The target is methionine–tRNA ligase, the enzyme that loads methionine onto its tRNA, though this sequence may cover only one domain. The site combines largely hydrophobic strands with loops rich in polar and charged residues, and the binder is a 126-residue nanobody.

Target sequence: MNFGDKMDINVKLEDFQKIDMRVGKIKEVKDIEGSKNLYHLIIDLGDKEYNSVAGIANAYKKEELIGKKVIVITNLEPRKIRGILSNCMILAAVDNDKISLLTIDKDLNVGSKIF

Starting nanobody: QVQLQESGGGLVMTGGSLRLSCAVSGRTDVRYSMAWFRQAPGKEREFVSGMRYGGDSTYSADSVKDRFTISRDKTKNTVYLQMNSLKPEDTAVYYCAAILAIRSLGILDEDIMDYWGQGTQVTVSS

Predicted starting complex, target first:
């Protein structure tokens, strides 16, 4: 009814701990045929590469993404988008139409855990 | 699961106005970002207007941004598309779509939307 307006704003710590977040590194950025807005990102997490589909093509050029360390959620249910199995989600801050990807302040290894 | 049902379509003269409604039911205890898309005969479906959850960010395609406005009535679980200064090129089936808010990074592209309505026809005559 209320679109979540009455949701408790206090999240239990044990619920937050269910989310697996890591430092990843964008290895490849591919266009998706038929899409002007979506990139297919291949993200290295140290132990394997993950796929993410993200609508950031209007905010980032490919060359500024390759090699960038980003924060990802690794344990969401996968989605299939235009034939690509998206199995992680990159995190960003959004202010109106502006998007800024989250990264680490001081450098840490790919796969480092986020608390 | 959430269900979306559009209404308010119809025949209108060039220069006229319509307000489309999208009723949201089912799982309404979670946060959604919402968008309107449209598909004219023989064309690909295209983004019209979107509203990210968080209340402060709406945006529209360049072709409609001065004429169409998306809004929400939280008490009725309803999203609206106010369409003003209608043109024959606005003739299309209009679709309401939703995505879980946490997944709505970037442009609300049709390929990332989780849920779709069945559509409502808008016909703009000269």
């Amino acid at each position: 009814m209320n679109f979540g307006d009455k949701m408790d704003i206090n999240v239990k710590l044990e619920d937050f701990q269910k989310i697996d977040m890591r430092v990843g590194k964008i290895k490849e950025v591919k266009d998706i045929e038929g899409s002007k807005n979506l990139y297919h990102l291949i993200i290295d997490l140290g132990d394997k590469e993950y796929n993410s589909v993200a609508g950031i093509a209007n905010a980032y050029k490919k060359e500024e993404l390759i090699g960038k360390k980003v924060i990802v959620i690794t344990n969401l249910e996968p989605r299939k988008i235009r034939g690509i199995l998206s199995n992680c989600m990159i995190l960003a801050a959004v202010d109106n139409d502006k998007i800024s990807l989250l990264t680490i302040d001081k450098d840490l290894n790919v796969g480092s855990k986020i608390f | 699961q959430v269900q979306l049902q559009e209404s308010g379509g119809g025949l209108v003269m060039t220069g006229g106005s319509l307000r489309l409604s999208c009723a949201v039911s089912g799982r309404t205890d979670v946060r959604y970002s919402m968008a309107w898309f449209r598909q004219a005969p023989g064309k690909e479906r295209e983004f019209v207007s979107g509203m990210r959850y968080g209340g402060d960010s709406t945006y529209s395609a360049d072709s409609v941004k001065d004429r169409f406005t998306i809004s929400r009535d939280k008490t009725k679980n309803t999203v609206y598309l106010q369409m003003n200064s209608l043109k024959p090129e606005d003739t299309a089936v209009y679709y309401c779509a939703a995505i879980l808010a946490i997944r709505s990074l970037g442009i609300l592209d049709e390929d990332i939307m989780d849920y779709w309505g069945q559509g409502t026809q808008v016909t703009v005559s000269s």

All structures and outcomes here are computed predictions, untested by experiment. Numbering runs sequentially along each chain, without an antibody scheme.

Initially, the nanobody's third binding loop, CDR3, lies across target Leu38, Arg79, Met89 and Ala92. CDR2 meets target Val94 and Asn96, while CDR1 and the framework touch the target's N-terminus.

## Step 1: Position 31

The CDR1 swap p.Arg31Lys is predicted to be neutral, so the starting design remains the running best. Arginine rests against target Met7, whereas lysine only grazes target Phe3 and Gly4, suggesting that the original contact contributes little.

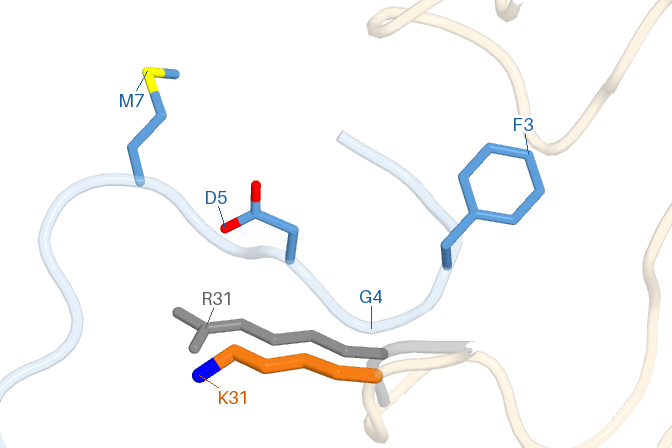
The swap p.Arg31Lys near target Phe3, Gly4 and Met7, with the old side chain gray, the new one orange and target residues blue. Here and below, any dashes link polar atoms that lie close in one sampled model; the text follows the consensus of the predictions, so the two can differ.

## Step 2: Positions 59 and 108

With p.Tyr59Phe + p.Leu108Arg, the nanobody is predicted to bind better and becomes the running best. Neither old residue holds a lasting contact. In CDR2, Phe59 now lies against target Asn96 and Asp97, while Arg108 in CDR3 brushes target Asn37, Asn58 and Asp97. Ring packing or charge complementarity may outweigh a lost backbone hydrogen bond between binder Ile107 and target Gly55.

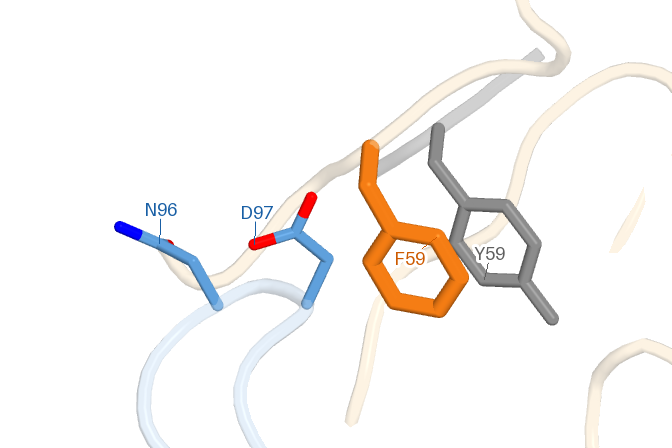
The swap p.Tyr59Phe beside target Asn96 and Asp97.

## Step 3: Positions 102 and 109

The CDR3 pair p.Ile102Arg + p.Asp109Val is predicted to be strongly deleterious and is dropped. Beforehand, Ile102 touches target Met89, and Asp109 meets target Leu38 and hydrogen-bonds to target Ser35. The variant cannot be placed reliably, so its contacts are unknown. Putting a charge against hydrophobic methionine is one possible cause.

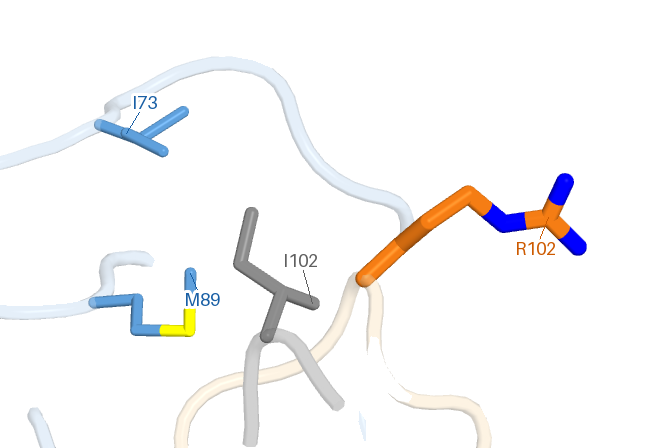
The swap p.Ile102Arg, overlaid on the earlier design's pose, near target Ile73 and Met89.

## Step 4: Positions 108 and 112

Carrying p.Arg108Pro + p.Ile112Phe, the design is predicted to bind far worse and is set aside. Phe112 keeps isoleucine's contacts with target Leu38 and Arg79 and adds target Val53 and Ile81. However, Pro108 makes no stable contact, and binder Leu105 leaves target Ala92 and Ile99. Proline restricts the backbone and lacks an amide hydrogen, so it may distort CDR3.

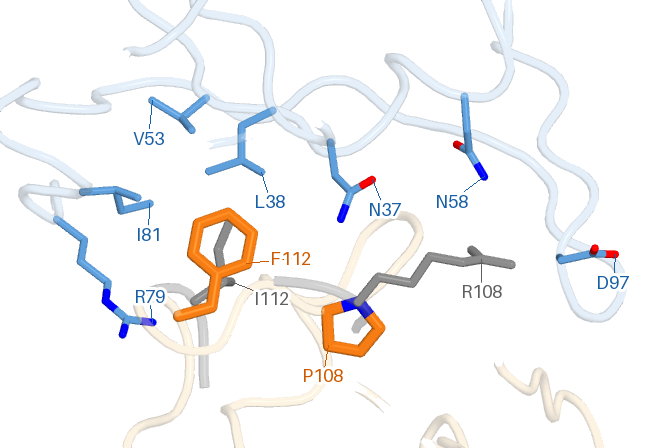
The swaps p.Arg108Pro + p.Ile112Phe among target Asn37, Leu38, Val53, Arg79 and Ile81.

## Step 5: Position 111

The prediction for p.Asp111Tyr is neutral, and the running best stands. Aspartate's salt bridge to target Arg82 gives way to tyrosine packing against that residue and target Ser35. A new salt bridge from binder Arg108 to target Asp97 may help compensate.

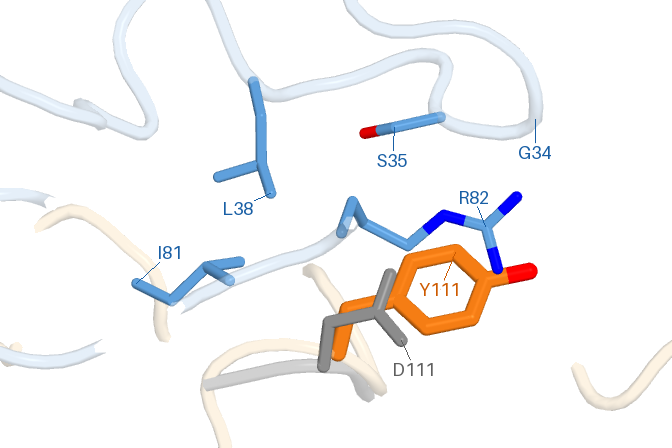
The swap p.Asp111Tyr beside target Ser35 and Arg82.

## Step 6: Positions 53 and 114

Together, p.Tyr53Arg + p.Asp114Pro are predicted to be severely deleterious, and neither is kept. In the running best, Tyr53 of CDR2 skims target Met7, and Asp114 of CDR3 forms a salt bridge with target Arg79. No dependable pose emerges for the variant. Added positive charge, the missing acid or a constrained backbone could each be responsible.

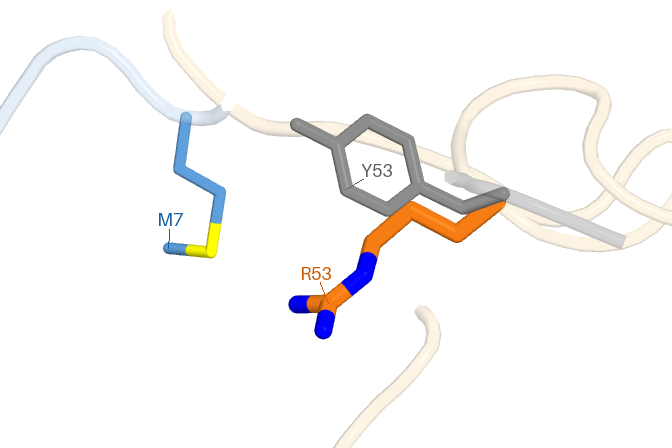
The swap p.Tyr53Arg, overlaid on the earlier design's pose, near target Met7.

## Step 7: Position 114

With p.Asp114Glu, the design is predicted to bind about as well, so aspartate stays. The longer glutamate keeps the charge but trades the salt bridge to target Arg79 for a glancing contact. Binder Arg108 pairs with target Asp97, possibly offsetting the loss.

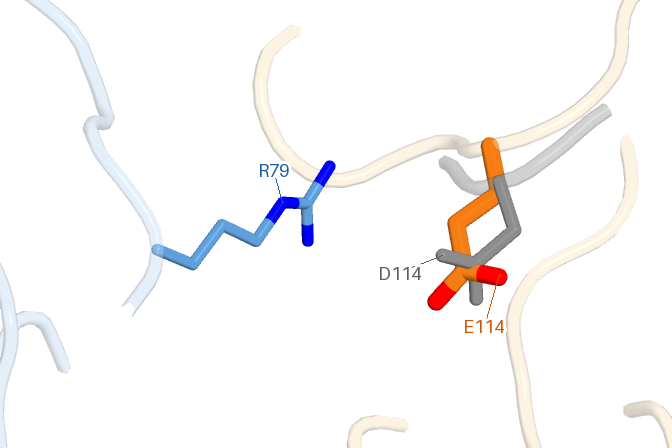
The swap p.Asp114Glu beside target Arg79.

## Step 8: Positions 103 and 109

The combination p.Arg103Tyr + p.Asp109Ser is predicted to be beneficial and is carried forward. Binder Arg103 sits close to another positive charge, target Arg79. Tyrosine keeps that packing without the repulsion and also reaches target Met89. Ser109 stays against target Leu38 but lacks aspartate's hydrogen bond to target Ser35. Charge relief is a plausible explanation, though neither swap is tested alone.

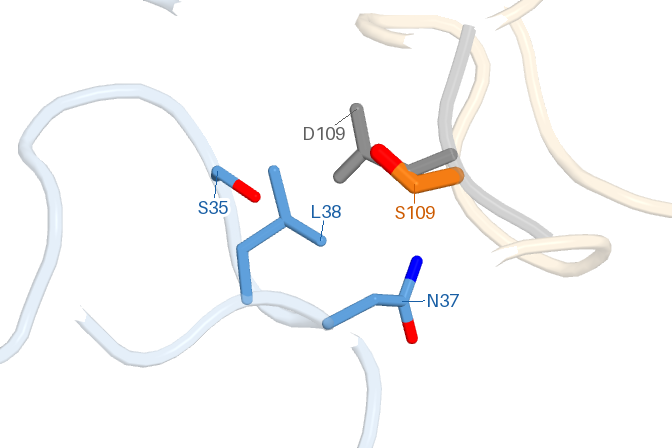
The swap p.Asp109Ser near target Ser35, Asn37 and Leu38.

## Step 9: Positions 105 and 112

The variant p.Leu105Phe + p.Ile112Glu is predicted to bind far worse and is discarded. Leu105 nestles against target Ala92 and Ile99, and phenylalanine spreads further, onto target Ile56, Ile90, Leu91 and Val94. Glu112 touches target Leu38 but loses isoleucine's packing with target Ile81 and its backbone hydrogen bond to target Arg79. Hydrogen bonds from CDR2 to target Asn96 also disappear. Crowding, a charge on a hydrophobic surface, or both could be at work.

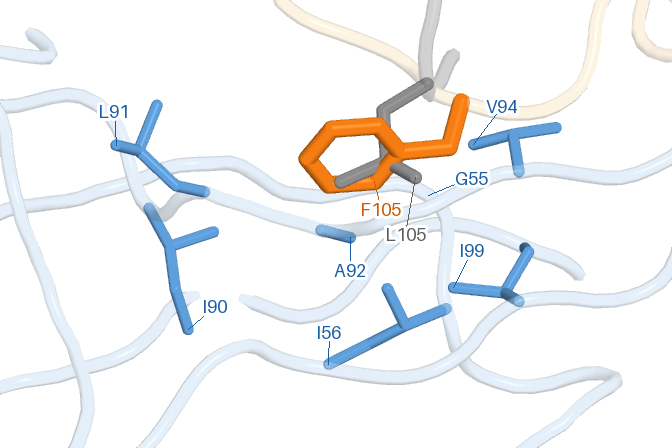
The swap p.Leu105Phe among target Ile56, Ile90, Leu91, Ala92, Val94 and Ile99.

## Step 10: Position 105

Alone, p.Leu105Phe is predicted to be strongly deleterious, so leucine remains. The ring adds target Ile56 and Ile90 to leucine's contacts, while binder Thr58 loses its backbone hydrogen bond to target Asn96. More contact need not mean a better fit: the rigid ring probably displaces neighboring parts of the interface.

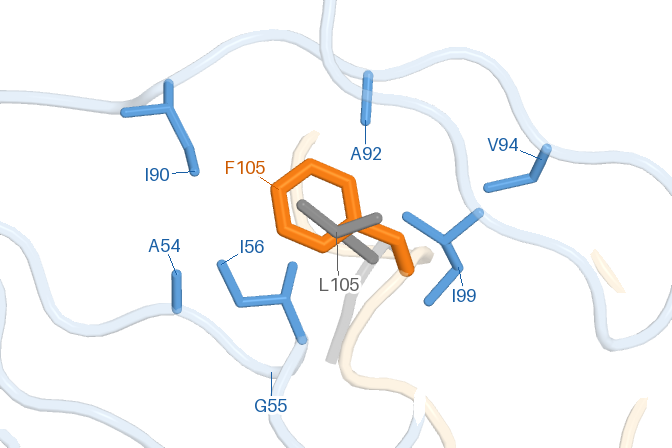
The swap p.Leu105Phe near target Ile56, Ile90, Ala92 and Ile99.

## Step 11: Positions 59 and 109

Restoring two starting residues with p.Phe59Tyr + p.Ser109Asp gives a design predicted to bind worse, and the running best holds. Tyr59 keeps target Asp97 but loses target Asn96. Asp109 gains hydrogen bonds to target Asn37, while the backbone of binder Arg108 loses its own. The new bonds may not repay the cost of stripping water from an acid.

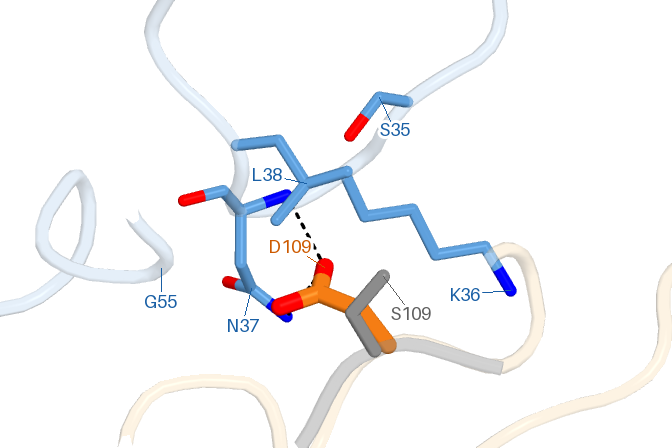
The swap p.Ser109Asp beside target Asn37 and Leu38.

## Step 12: Positions 57 and 108

The pair p.Ser57Pro + p.Arg108Asp is predicted to be deleterious and is not adopted. Ser57 hydrogen-bonds to the backbone of target Asn96, whereas proline merely leans on target Asp95 and Asn96. Asp108 retains the backbone bond to target Asn37 and hydrogen-bonds to target Asn58. The lost hydroxyl, or a negative charge near target Asp97, could explain the decline.

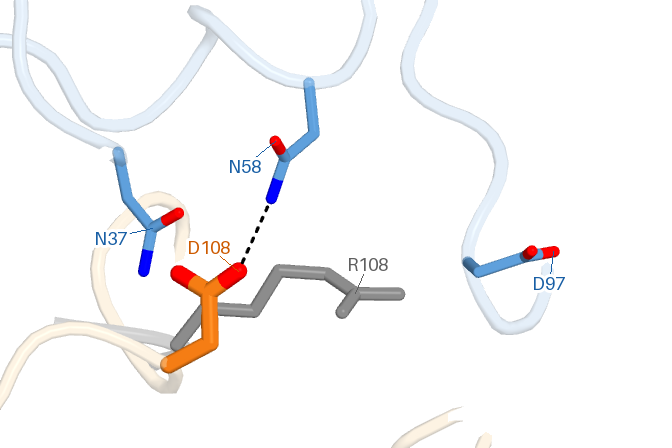
The swap p.Arg108Asp near target Asn37, Asn58 and Asp97.

## Step 13: Position 112

With p.Ile112Trp, the nanobody is predicted to bind better, giving a new running best. Tryptophan preserves the backbone bond to target Arg79 and extends the packing from target Ile81 to target Leu38, Val53 and Arg79. This broad, largely hydrophobic patch appears to suit a large ring. Binder Arg72 also gains a salt bridge to target Asp5.

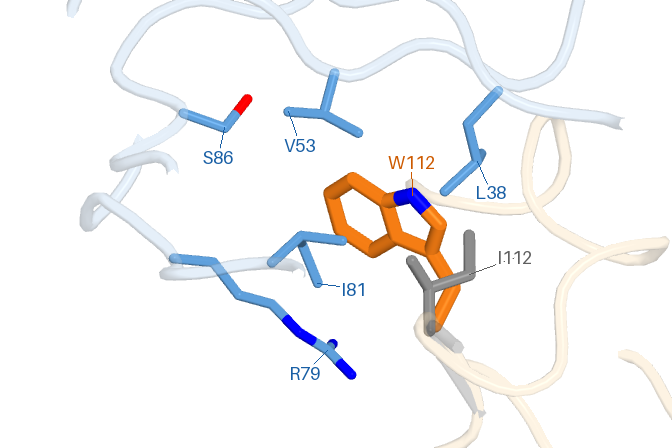
The swap p.Ile112Trp among target Leu38, Val53, Arg79 and Ile81.

## Step 14: Positions 103 and 108

The design with p.Tyr103Trp + p.Arg108Thr is predicted to bind worse and is left behind. Trp103 touches target Leu76 and Arg79 in addition to target Met89. Thr108 keeps the backbone bond to target Asn37 but loses the packing there. Either excess bulk at 103 or the loss of arginine's reach and charge may be to blame.

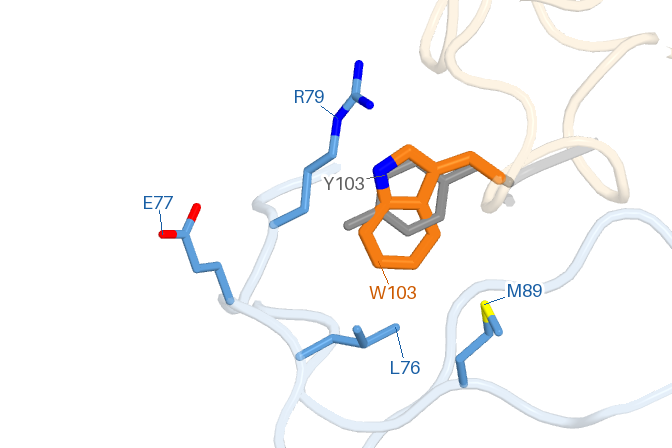
The swap p.Tyr103Trp beside target Leu76, Arg79 and Met89.

## Step 15: Position 52

In CDR2, p.Arg52Tyr is predicted to be beneficial and joins the running best. Tyrosine stays against target Val94 but gives up arginine's hydrogen bond to the backbone of target Asn96. Meanwhile, binder Leu105 gains target Ile56 and Ile90, and binder Arg108 bonds to the backbone of target Asp97. An uncharged ring may suit valine better and let CDR3 settle.

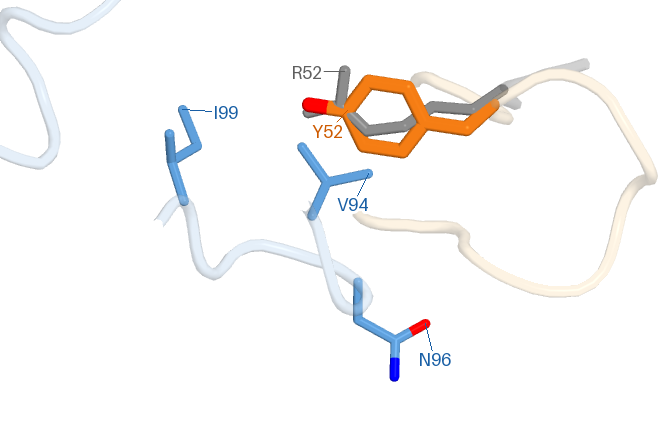
The swap p.Arg52Tyr near target Val94, Asn96 and Ile99.

## Step 16: Positions 52 and 103

Combining p.Tyr52Asp + p.Tyr103Ile is predicted to be strongly deleterious, so both tyrosines stay. Asp52 loses target Val94 and finds no lasting partner, while Ile103 keeps target Met89 but loses target Arg79. Binder Arg72 and Val79 also part from target Phe3, suggesting that the nanobody shifts without these two rings.

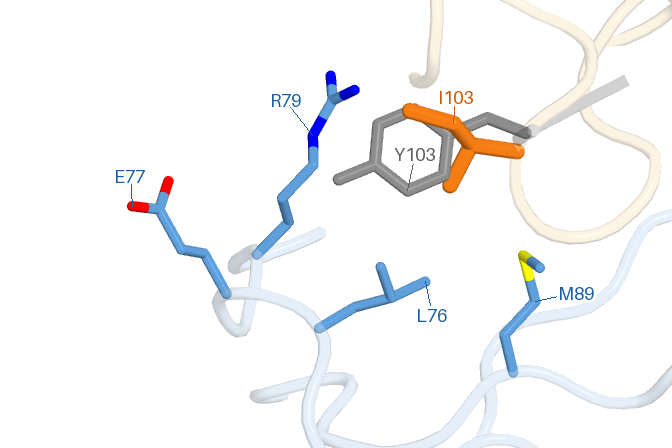
The swap p.Tyr103Ile near target Leu76, Arg79 and Met89.

## What the target favors

The overall best design carries p.Arg52Tyr + p.Tyr59Phe + p.Arg103Tyr + p.Leu108Arg + p.Asp109Ser + p.Ile112Trp. It is predicted to bind far better than the start, with a confidently modelled interface.

Final nanobody: QVQLQESGGGLVMTGGSLRLSCAVSGRTDVRYSMAWFRQAPGKEREFVSGMYYGGDSTFSADSVKDRFTISRDKTKNTVYLQMNSLKPEDTAVYYCAAILAIYSLGIRSEDWMDYWGQGTQVTVSS

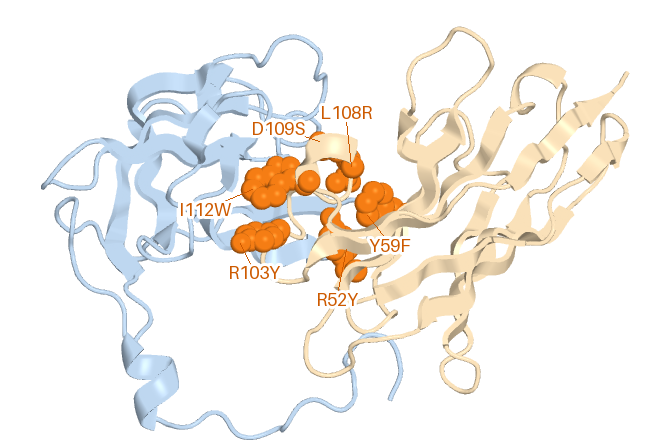
The whole final complex, with the target pale blue, the binder pale orange and side chains that differ from the start as orange spheres.

The predictions favor hydrophobic side chains sized to each patch. Binder Trp112 covers target Leu38, Val53 and Ile81, binder Tyr52 meets target Val94, and binder Leu105 fits among target Ile56, Ile90, Ala92 and Ile99. Single swaps support all three choices.

Paired swaps give less direct support to binder Ile102 and Tyr103 near target Met89, binder Ser57 and Phe59 along target Asn96, and binder Arg108 and Ser109 beside target Asn37 and Leu38. Binder positions 31, 111 and 114 tolerate the single swaps tried.

The predictions argue against phenylalanine at binder position 105 and, more tentatively, against charges at 52, 102, 103 or 112 and prolines at 57, 108 or 114.